The target was a class I SAM-dependent methyltransferase from Actinomycetes.

Target sequence: MSEQHDFDRAYWERRWQEGHHGGAVGTSDPHPYLAEETSGLTPGTALDAGCGTGTEAIWLASHGWQVTAVDITSAALAVAAEHATASGVSERLRWVEADLTAWAPEARFDLVTTHYAHPVMPQLAFYDRISTWVAPGGTLLIVGHLHAPGATGHGHHPPEEASVTLADIIAGLDSTTWEILTAEEHHRTVTDPGGQEKTLHDVVVRATRRS

Starting minibinder sequence: MTRKEAKERIKELLDILYDYIAELAPIEDMKSVFYDIVDLATEYGLFSKSLVDKLEKIFNWMKMYNRYYNN

Structure prediction before any mutation:
Amino acid sequence: MSEQHDFDRAYWERRWQEGHHGGAVGTSDPHPYLAEETSGLTPGTALDAGCGTGTEAIWLASHGWQVTAVDITSAALAVAAEHATASGVSERLRWVEADLTAWAPEARFDLVTTHYAHPVMPQLAFYDRISTWVAPGGTLLIVGHLHAPGATGHGHHPPEEASVTLADIIAGLDSTTWEILTAEEHHRTVTDPGGQEKTLHDVVVRATRRS
Amino acid sequence: MTRKEAKERIKELLDILYDYIAELAPIEDMKSVFYDIVDLATEYGLFSKSLVDKLEKIFNWMKMYNRYYNN
Repeated sequence: MSEQHDFDRAYWERRWQEGHHGGAVGTSDPHPYLAEETSGLTPGTALDAGCGTGTEAIWLASHGWQVTAVDITSAALAVAAEHATASGVSERLRWVEADLTAWAPEARFDLVTTHYAHPVMPQLAFYDRISTWVAPGGTLLIVGHLHAPGATGHGHHPPEEASVTLADIIAGLDSTTWEILTAEEHHRTVTDPGGQEKTLHDVVVRATRRS
Repeated sequence: MTRKEAKERIKELLDILYDYIAELAPIEDMKSVFYDIVDLATEYGLFSKSLVDKLEKIFNWMKMYNRYYNN
């Protein structure tokens, strides 16, 4: 008789919390844009704004960055710290539990990045706020998603402050201060478990601060 | 309930969960139904290979989807 408790609630709950936890170092991949957009950068200091369970922060630390990773959720940071220990990079990571609408770092960073973070504030204001934390010559990397209005009908829609356009983000990056190097919309087609195709819409912006 | 009734309830819950997924319902609603299925399968010993394979696909999709829309 097969053991049925191997797939019980505790099994699935543990896996839900693990994220990038696993037997192999780096078993969960960061979003595809991080590696591509940072490949030309010399590692220095980095801030990950809204780091969640640490995928991007740990990837950066594994690639030579000194990372400050900020998130409001203490449970997510606890998972992130376990993942960092499993990956052997804890010495390059500083975890900060903070509300990004109120908290600011004491220093500027060579890289400031955010991936799908949605603090309780207007999204463009959030991007503007973290842009002020980039050191001269440093890089801002924004990875977010767009609404897919009307693509699947309705039943649910994201908070309005979480949805921005590429043009809106570009407009917030004054050309006397910023050189925009990547400004792209990407469409990712995934198949849901019921066999229906869904299109996920991403925005990717990378800019270098001139001064 | 009987084991046979639990099997039928799991089928019903899977249909509900697929509808929630198709309609992009809140992730907590998807998780609630997912764990109702798991609890029934645990109580009545109903984890077949077919069910586990379906649960694995749904679980992995929910984690990916949660990353993009509820982070």

None of these binders was made or assayed, and all structures and binding effects are computed predictions.

## Round 1: K31->L, K63->Q

Substituting K31->L and K63->Q had a neutral predicted effect, so the starting design remained the incumbent. Binder positions 31 (helix 2) and 63 (helix 3) lay against target W16 before and after, and glutamine kept lysine's hydrogen bond to the target R15 backbone. Neither contact appeared to need a positive charge.

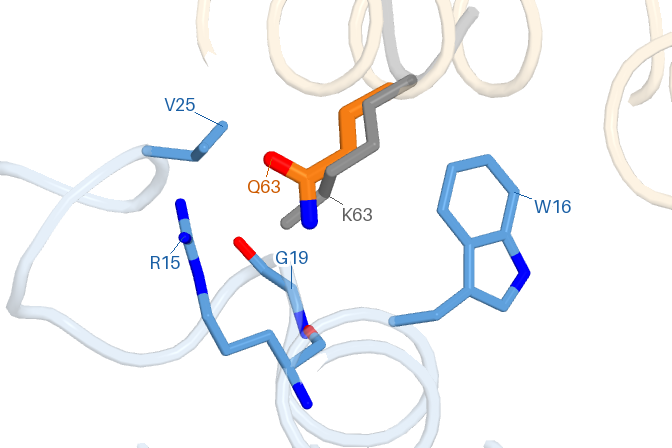
K63->Q near target R15 and W16, with the old side chain gray, the new one orange and target residues blue. Here and below, any dashes link polar atoms that lie close in one sampled model; the text follows the consensus of the predictions, so the two can differ.

## Round 2: K63->Q, N70->G

With K63->Q and N70->G, the design scored level with the incumbent and was set aside. Binder Q63 reached target H20 and H21, while G70, in the tail, grazed target H118. Lost contacts with target Q4 and H31 may have offset any gain.

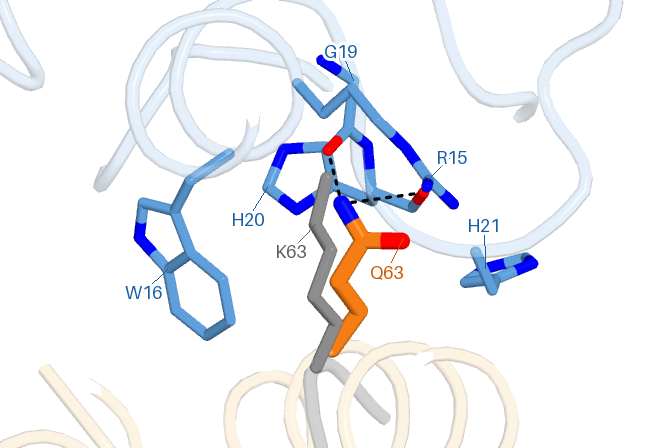
K63->Q beside target W16, H20 and H21.

## Round 3: L46->K, Y68->D, Y69->R

L46->K, Y68->D and Y69->R made little predicted difference, and the incumbent stayed. The loop substitution at 46 lost a backbone hydrogen bond to target Q4. Replacing the helix 3 tyrosines removed contacts with target H31, H145 and L200, but the binder shifted and its R69 settled against target Y116. The contacts did not explain why so much loss was tolerated.

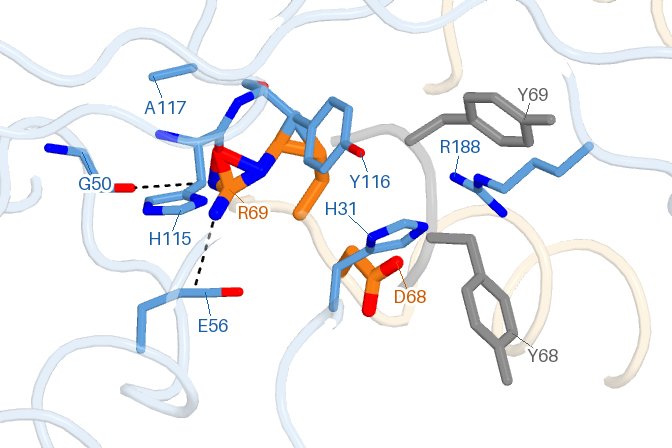
Y68->D and Y69->R near target H31, Y116 and R188, with the old binder overlaid on the new pose.

## Round 4: D19->A, F47->H, K63->Q

The predicted effect of D19->A, F47->H and K63->Q was neutral, and none was kept. In a shifted pose, binder H47 still rested on target F7 and hydrogen-bonded to its backbone, while binder Q63 added bonds to the target H20 and H21 backbones. Hydrogen bonds elsewhere disappeared, suggesting an even trade. Binder position 19 stayed off the interface.

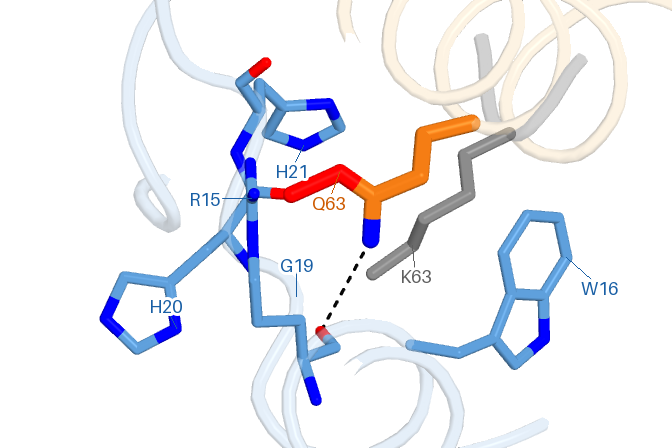
K63->Q with target R15, W16, H20 and H21.

## Round 5: L24->D, N60->D, K63->Q

The design carrying L24->D, N60->D and K63->Q scored above the incumbent and replaced it. Binder loop residue L24 had made no lasting contact, whereas aspartate formed a salt bridge with target K198. In helix 3, D60 turned a glancing contact with target R15 into another salt bridge. Binder I21 and W61 also engaged target K198.

Since K63->Q had appeared only in neutral combinations before, pairing acids with the target's basic side chains was the likelier cause, though neither aspartate was tried alone.

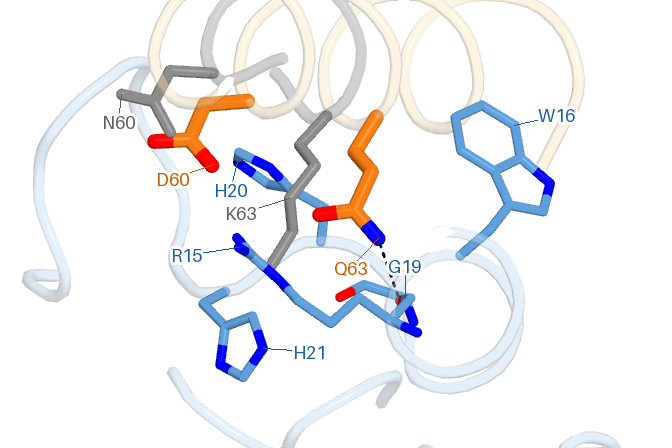
K63->Q and N60->D around target R15, W16 and G19.

## Round 6: Y18->M, T42->R, Y68->P

Y18->M, T42->R and Y68->P had a strongly negative predicted effect and were discarded. In the incumbent, binder Y68 nestled among target Y116, H145 and L200 and hydrogen-bonded to target D202 and the H201 backbone. Proline, which tends to disrupt helices, kept only the Y116 contact, and the pose moved. Binder M18 also lost touch with target G194. A new salt bridge from binder R42 to target D8 evidently could not compensate.

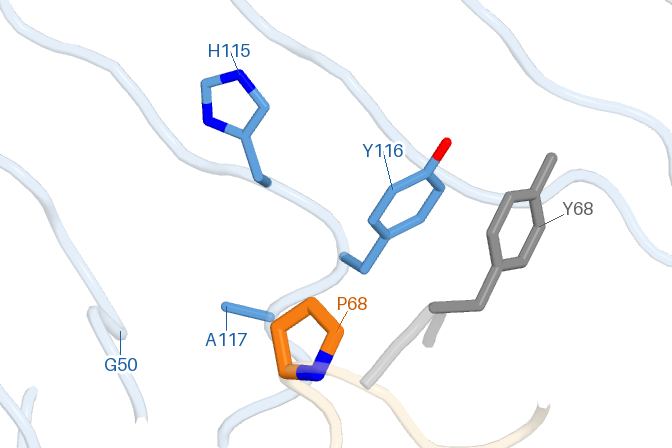
Y68->P near target H115 and Y116, with the old binder overlaid on the new pose.

## Round 7: D15->N, R67->N

For D15->N and R67->N the predicted effect was positive, giving a new incumbent. Binder R67, in helix 3, had reached target E56 and the target backbone at G22 and H115. The shorter asparagine gave these up and hydrogen-bonded to target H20. A compact, neutral side chain may have fitted better, although D15->N, away from the interface in helix 1, could also have contributed.

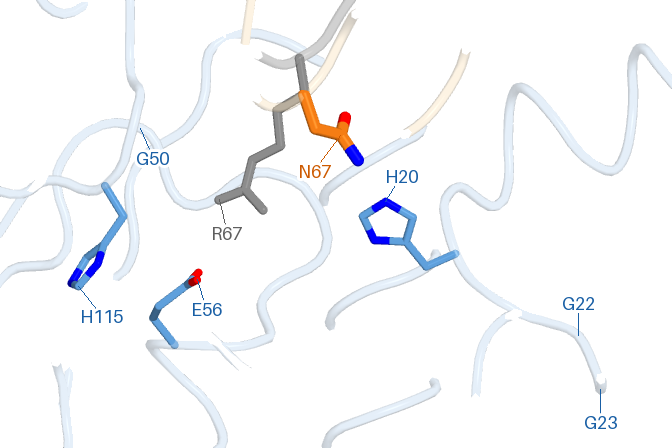
R67->N among target H20, G22, E56 and H115.

## Round 8: K31->L, F47->H

K31->L with F47->H scored about even with the incumbent, which was retained. Leucine preserved the contact with target W16. Histidine, flat like phenylalanine, stayed against target F7 and added a hydrogen bond to its backbone, while binder Y35 lost one to target E13.

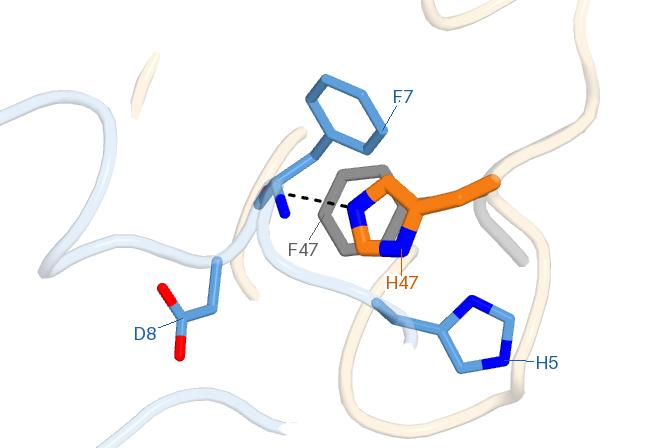
F47->H next to target H5, F7 and D8.

## Round 9: F34->Y, E56->P, N66->I

After the binder substitutions F34->Y, E56->P and N66->I, the design scored below the incumbent and was dropped. Tyrosine kept the helix 2 contact with target W12, but proline removed a salt bridge to target R15, and isoleucine no longer met target W16. Either loss, or strain from proline within helix 3, could account for the decline.

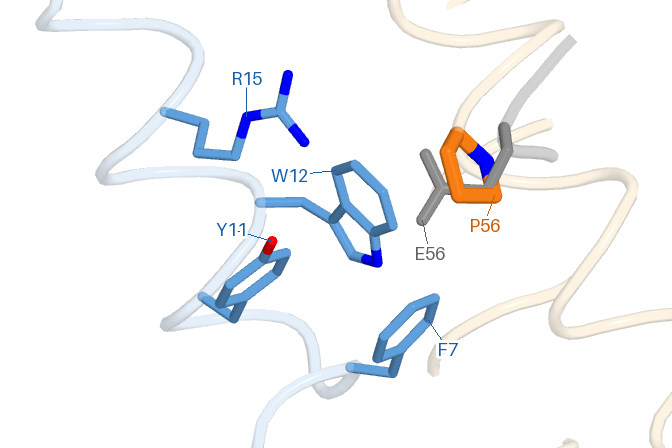
Binder E56->P facing target F7, W12 and R15.

## Round 10: D24->L, P26->S, Q63->K

D24->L, P26->S and Q63->K scored far below the incumbent and were rejected. Leucine could not keep the salt bridge to target K198, which also lost its contacts with binder I21 and W61. Lysine lost touch with target G19 and H20, and binder position 26 made no stable contact either way. Because lysine and glutamine had seemed interchangeable at 63, losing binder D24 was the leading suspect.

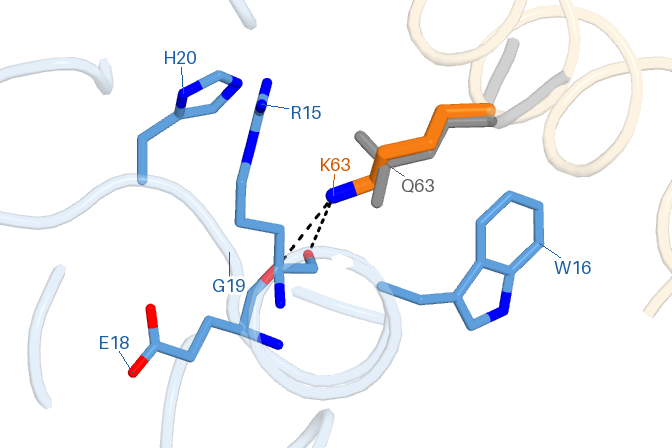
Q63->K alongside target R15, W16, G19 and H20.

## Round 11: K31->A, I58->M

Combining K31->A and I58->M left the prediction essentially unchanged and the incumbent in place. Alanine fell short of target W16, and methionine in helix 3 only brushed target P193. Other binder residues covered both sites, which probably cushioned the losses.

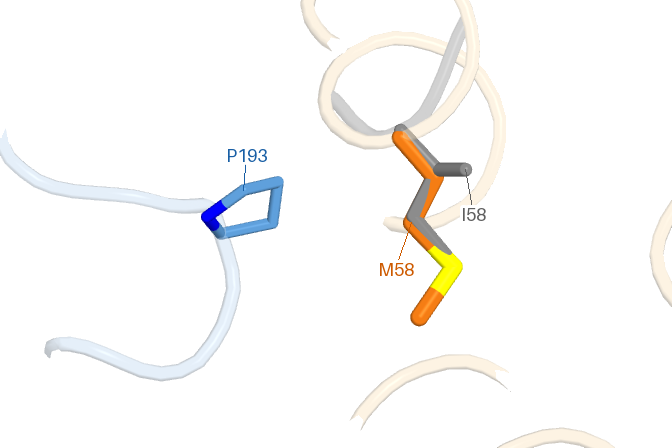
I58->M beside target P193.

## Round 12: K31->Q, Y68->R, Y69->F

The predicted effect of K31->Q, Y68->R and Y69->F was strongly negative, so the incumbent stood. Binder R68 formed a salt bridge with target D202, but left target H145 and L200 and brought its positive charge near target R188. Binder F69 lost contacts with target H118, A148 and P149, and binder Q31 scarcely reached target W16. Lost packing and charge repulsion plausibly outweighed the new ion pair.

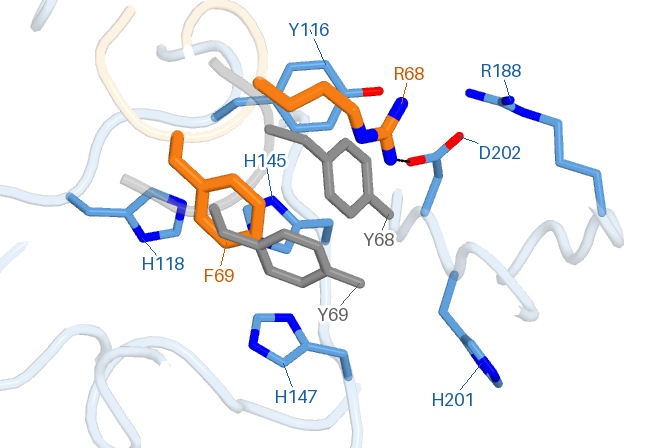
Y68->R and Y69->F among target Y116, H145, R188 and D202.

## Round 13: K7->R, N70->G, N71->Q

With K7->R, N70->G and N71->Q, the design scored above the incumbent and took its place. Binder position 7 remained off the interface, position 70 still grazed target H118, and position 71 lost its backbone hydrogen bond to that residue. These contacts did not explain the gain.

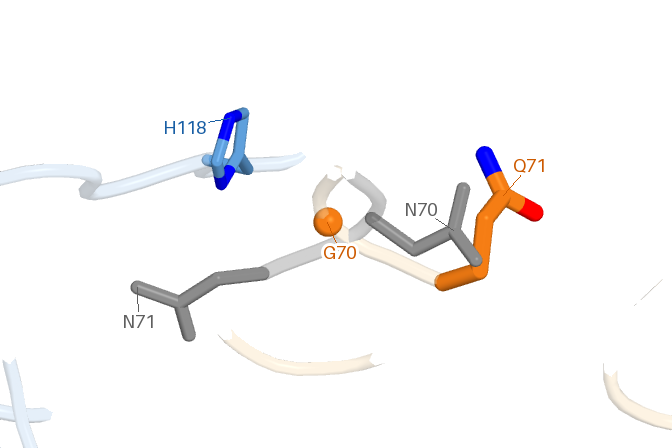
N71->Q and N70->G near target H118, with the old binder overlaid on the new pose.

## Round 14: K31->R, Q63->I

K31->R and Q63->I had a neutral predicted effect and were not adopted. Arginine lay against target W16 as lysine had. Isoleucine exchanged the hydrogen bond to the target R15 backbone for broader packing across target W16, G19 and H20, suggesting that either kind of contact could serve there.

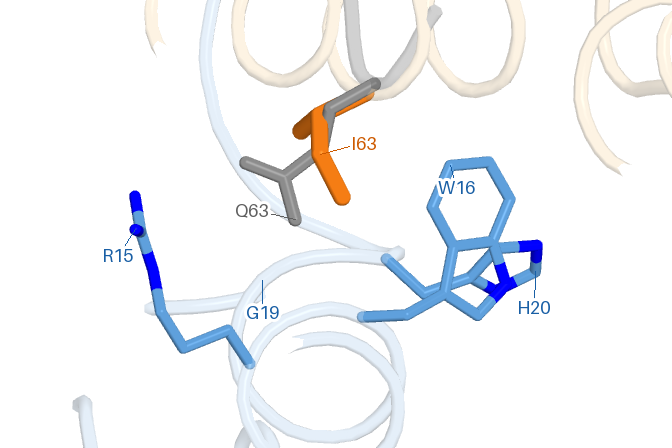
Q63->I with target R15, W16, G19 and H20.

## Round 15: Y35->F, N67->R

Y35->F together with N67->R scored far below the incumbent, and neither was kept. Phenylalanine preserved the helix 2 packing but lacked the hydroxyl that had bonded to the target E13 backbone. Arginine regained its bonds to target G22, E56 and H115. As in round 7, the design with binder R67 fared worse despite richer contacts, perhaps because confining a long, charged side chain is costly. Its effect could not be separated from that of the missing hydroxyl.

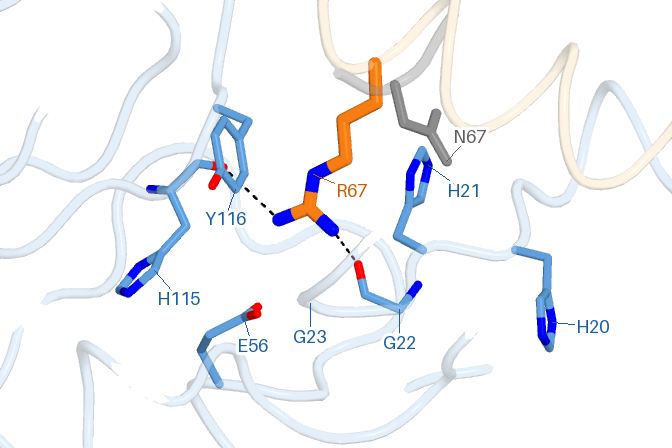
N67->R near target G22, E56, H115 and Y116.

## The final design and what the predictions favored

The best design came from round 13 and scored far above the start. It carried K7->R, D15->N, L24->D, N60->D, K63->Q, R67->N, N70->G and N71->Q, and its interface was predicted with confidence.

Final sequence: MTRKEARERIKELLNILYDYIAEDAPIEDMKSVFYDIVDLATEYGLFSKSLVDKLEKIFDWMQMYNNYYGQ

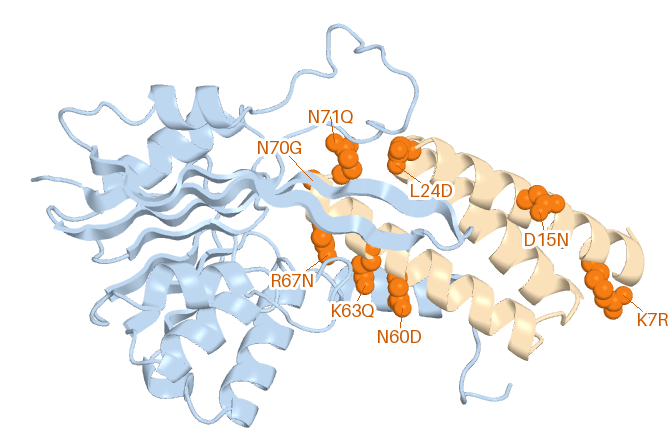
The final complex, with the target pale blue, the binder pale orange and side chains that differ from the start as orange spheres.

The predictions favored a binder with aromatic and aliphatic side chains over two target patches. Binder I27, F34, Y35, V38, L55, F59 and M62 covered target W12 and W16, while binder Y18, I21 and W61 gathered around target P193. Many of these were never varied, so their importance was inferred from the structure.

Around that core, the favored designs placed acids opposite the target's bases: binder D24 at target K198, binder E56 and D60 at target R15, and binder D39 at target R9. They also kept tyrosines that could both pack and hydrogen-bond at binder positions 35 and 68, and a small polar residue at 67. Position 31 accepted varied side chains, 47 accepted histidine, and 63 tolerated isoleucine.

The predictions argued against losing binder D24 or the Y35 hydroxyl, putting proline in helix 3, or placing arginine at 67 or 68, although each was tried only alongside other substitutions. Context also seemed to matter: replacing binder Y68 was tolerated in the starting design, but accompanied large predicted losses once that tyrosine had engaged target H201 and D202.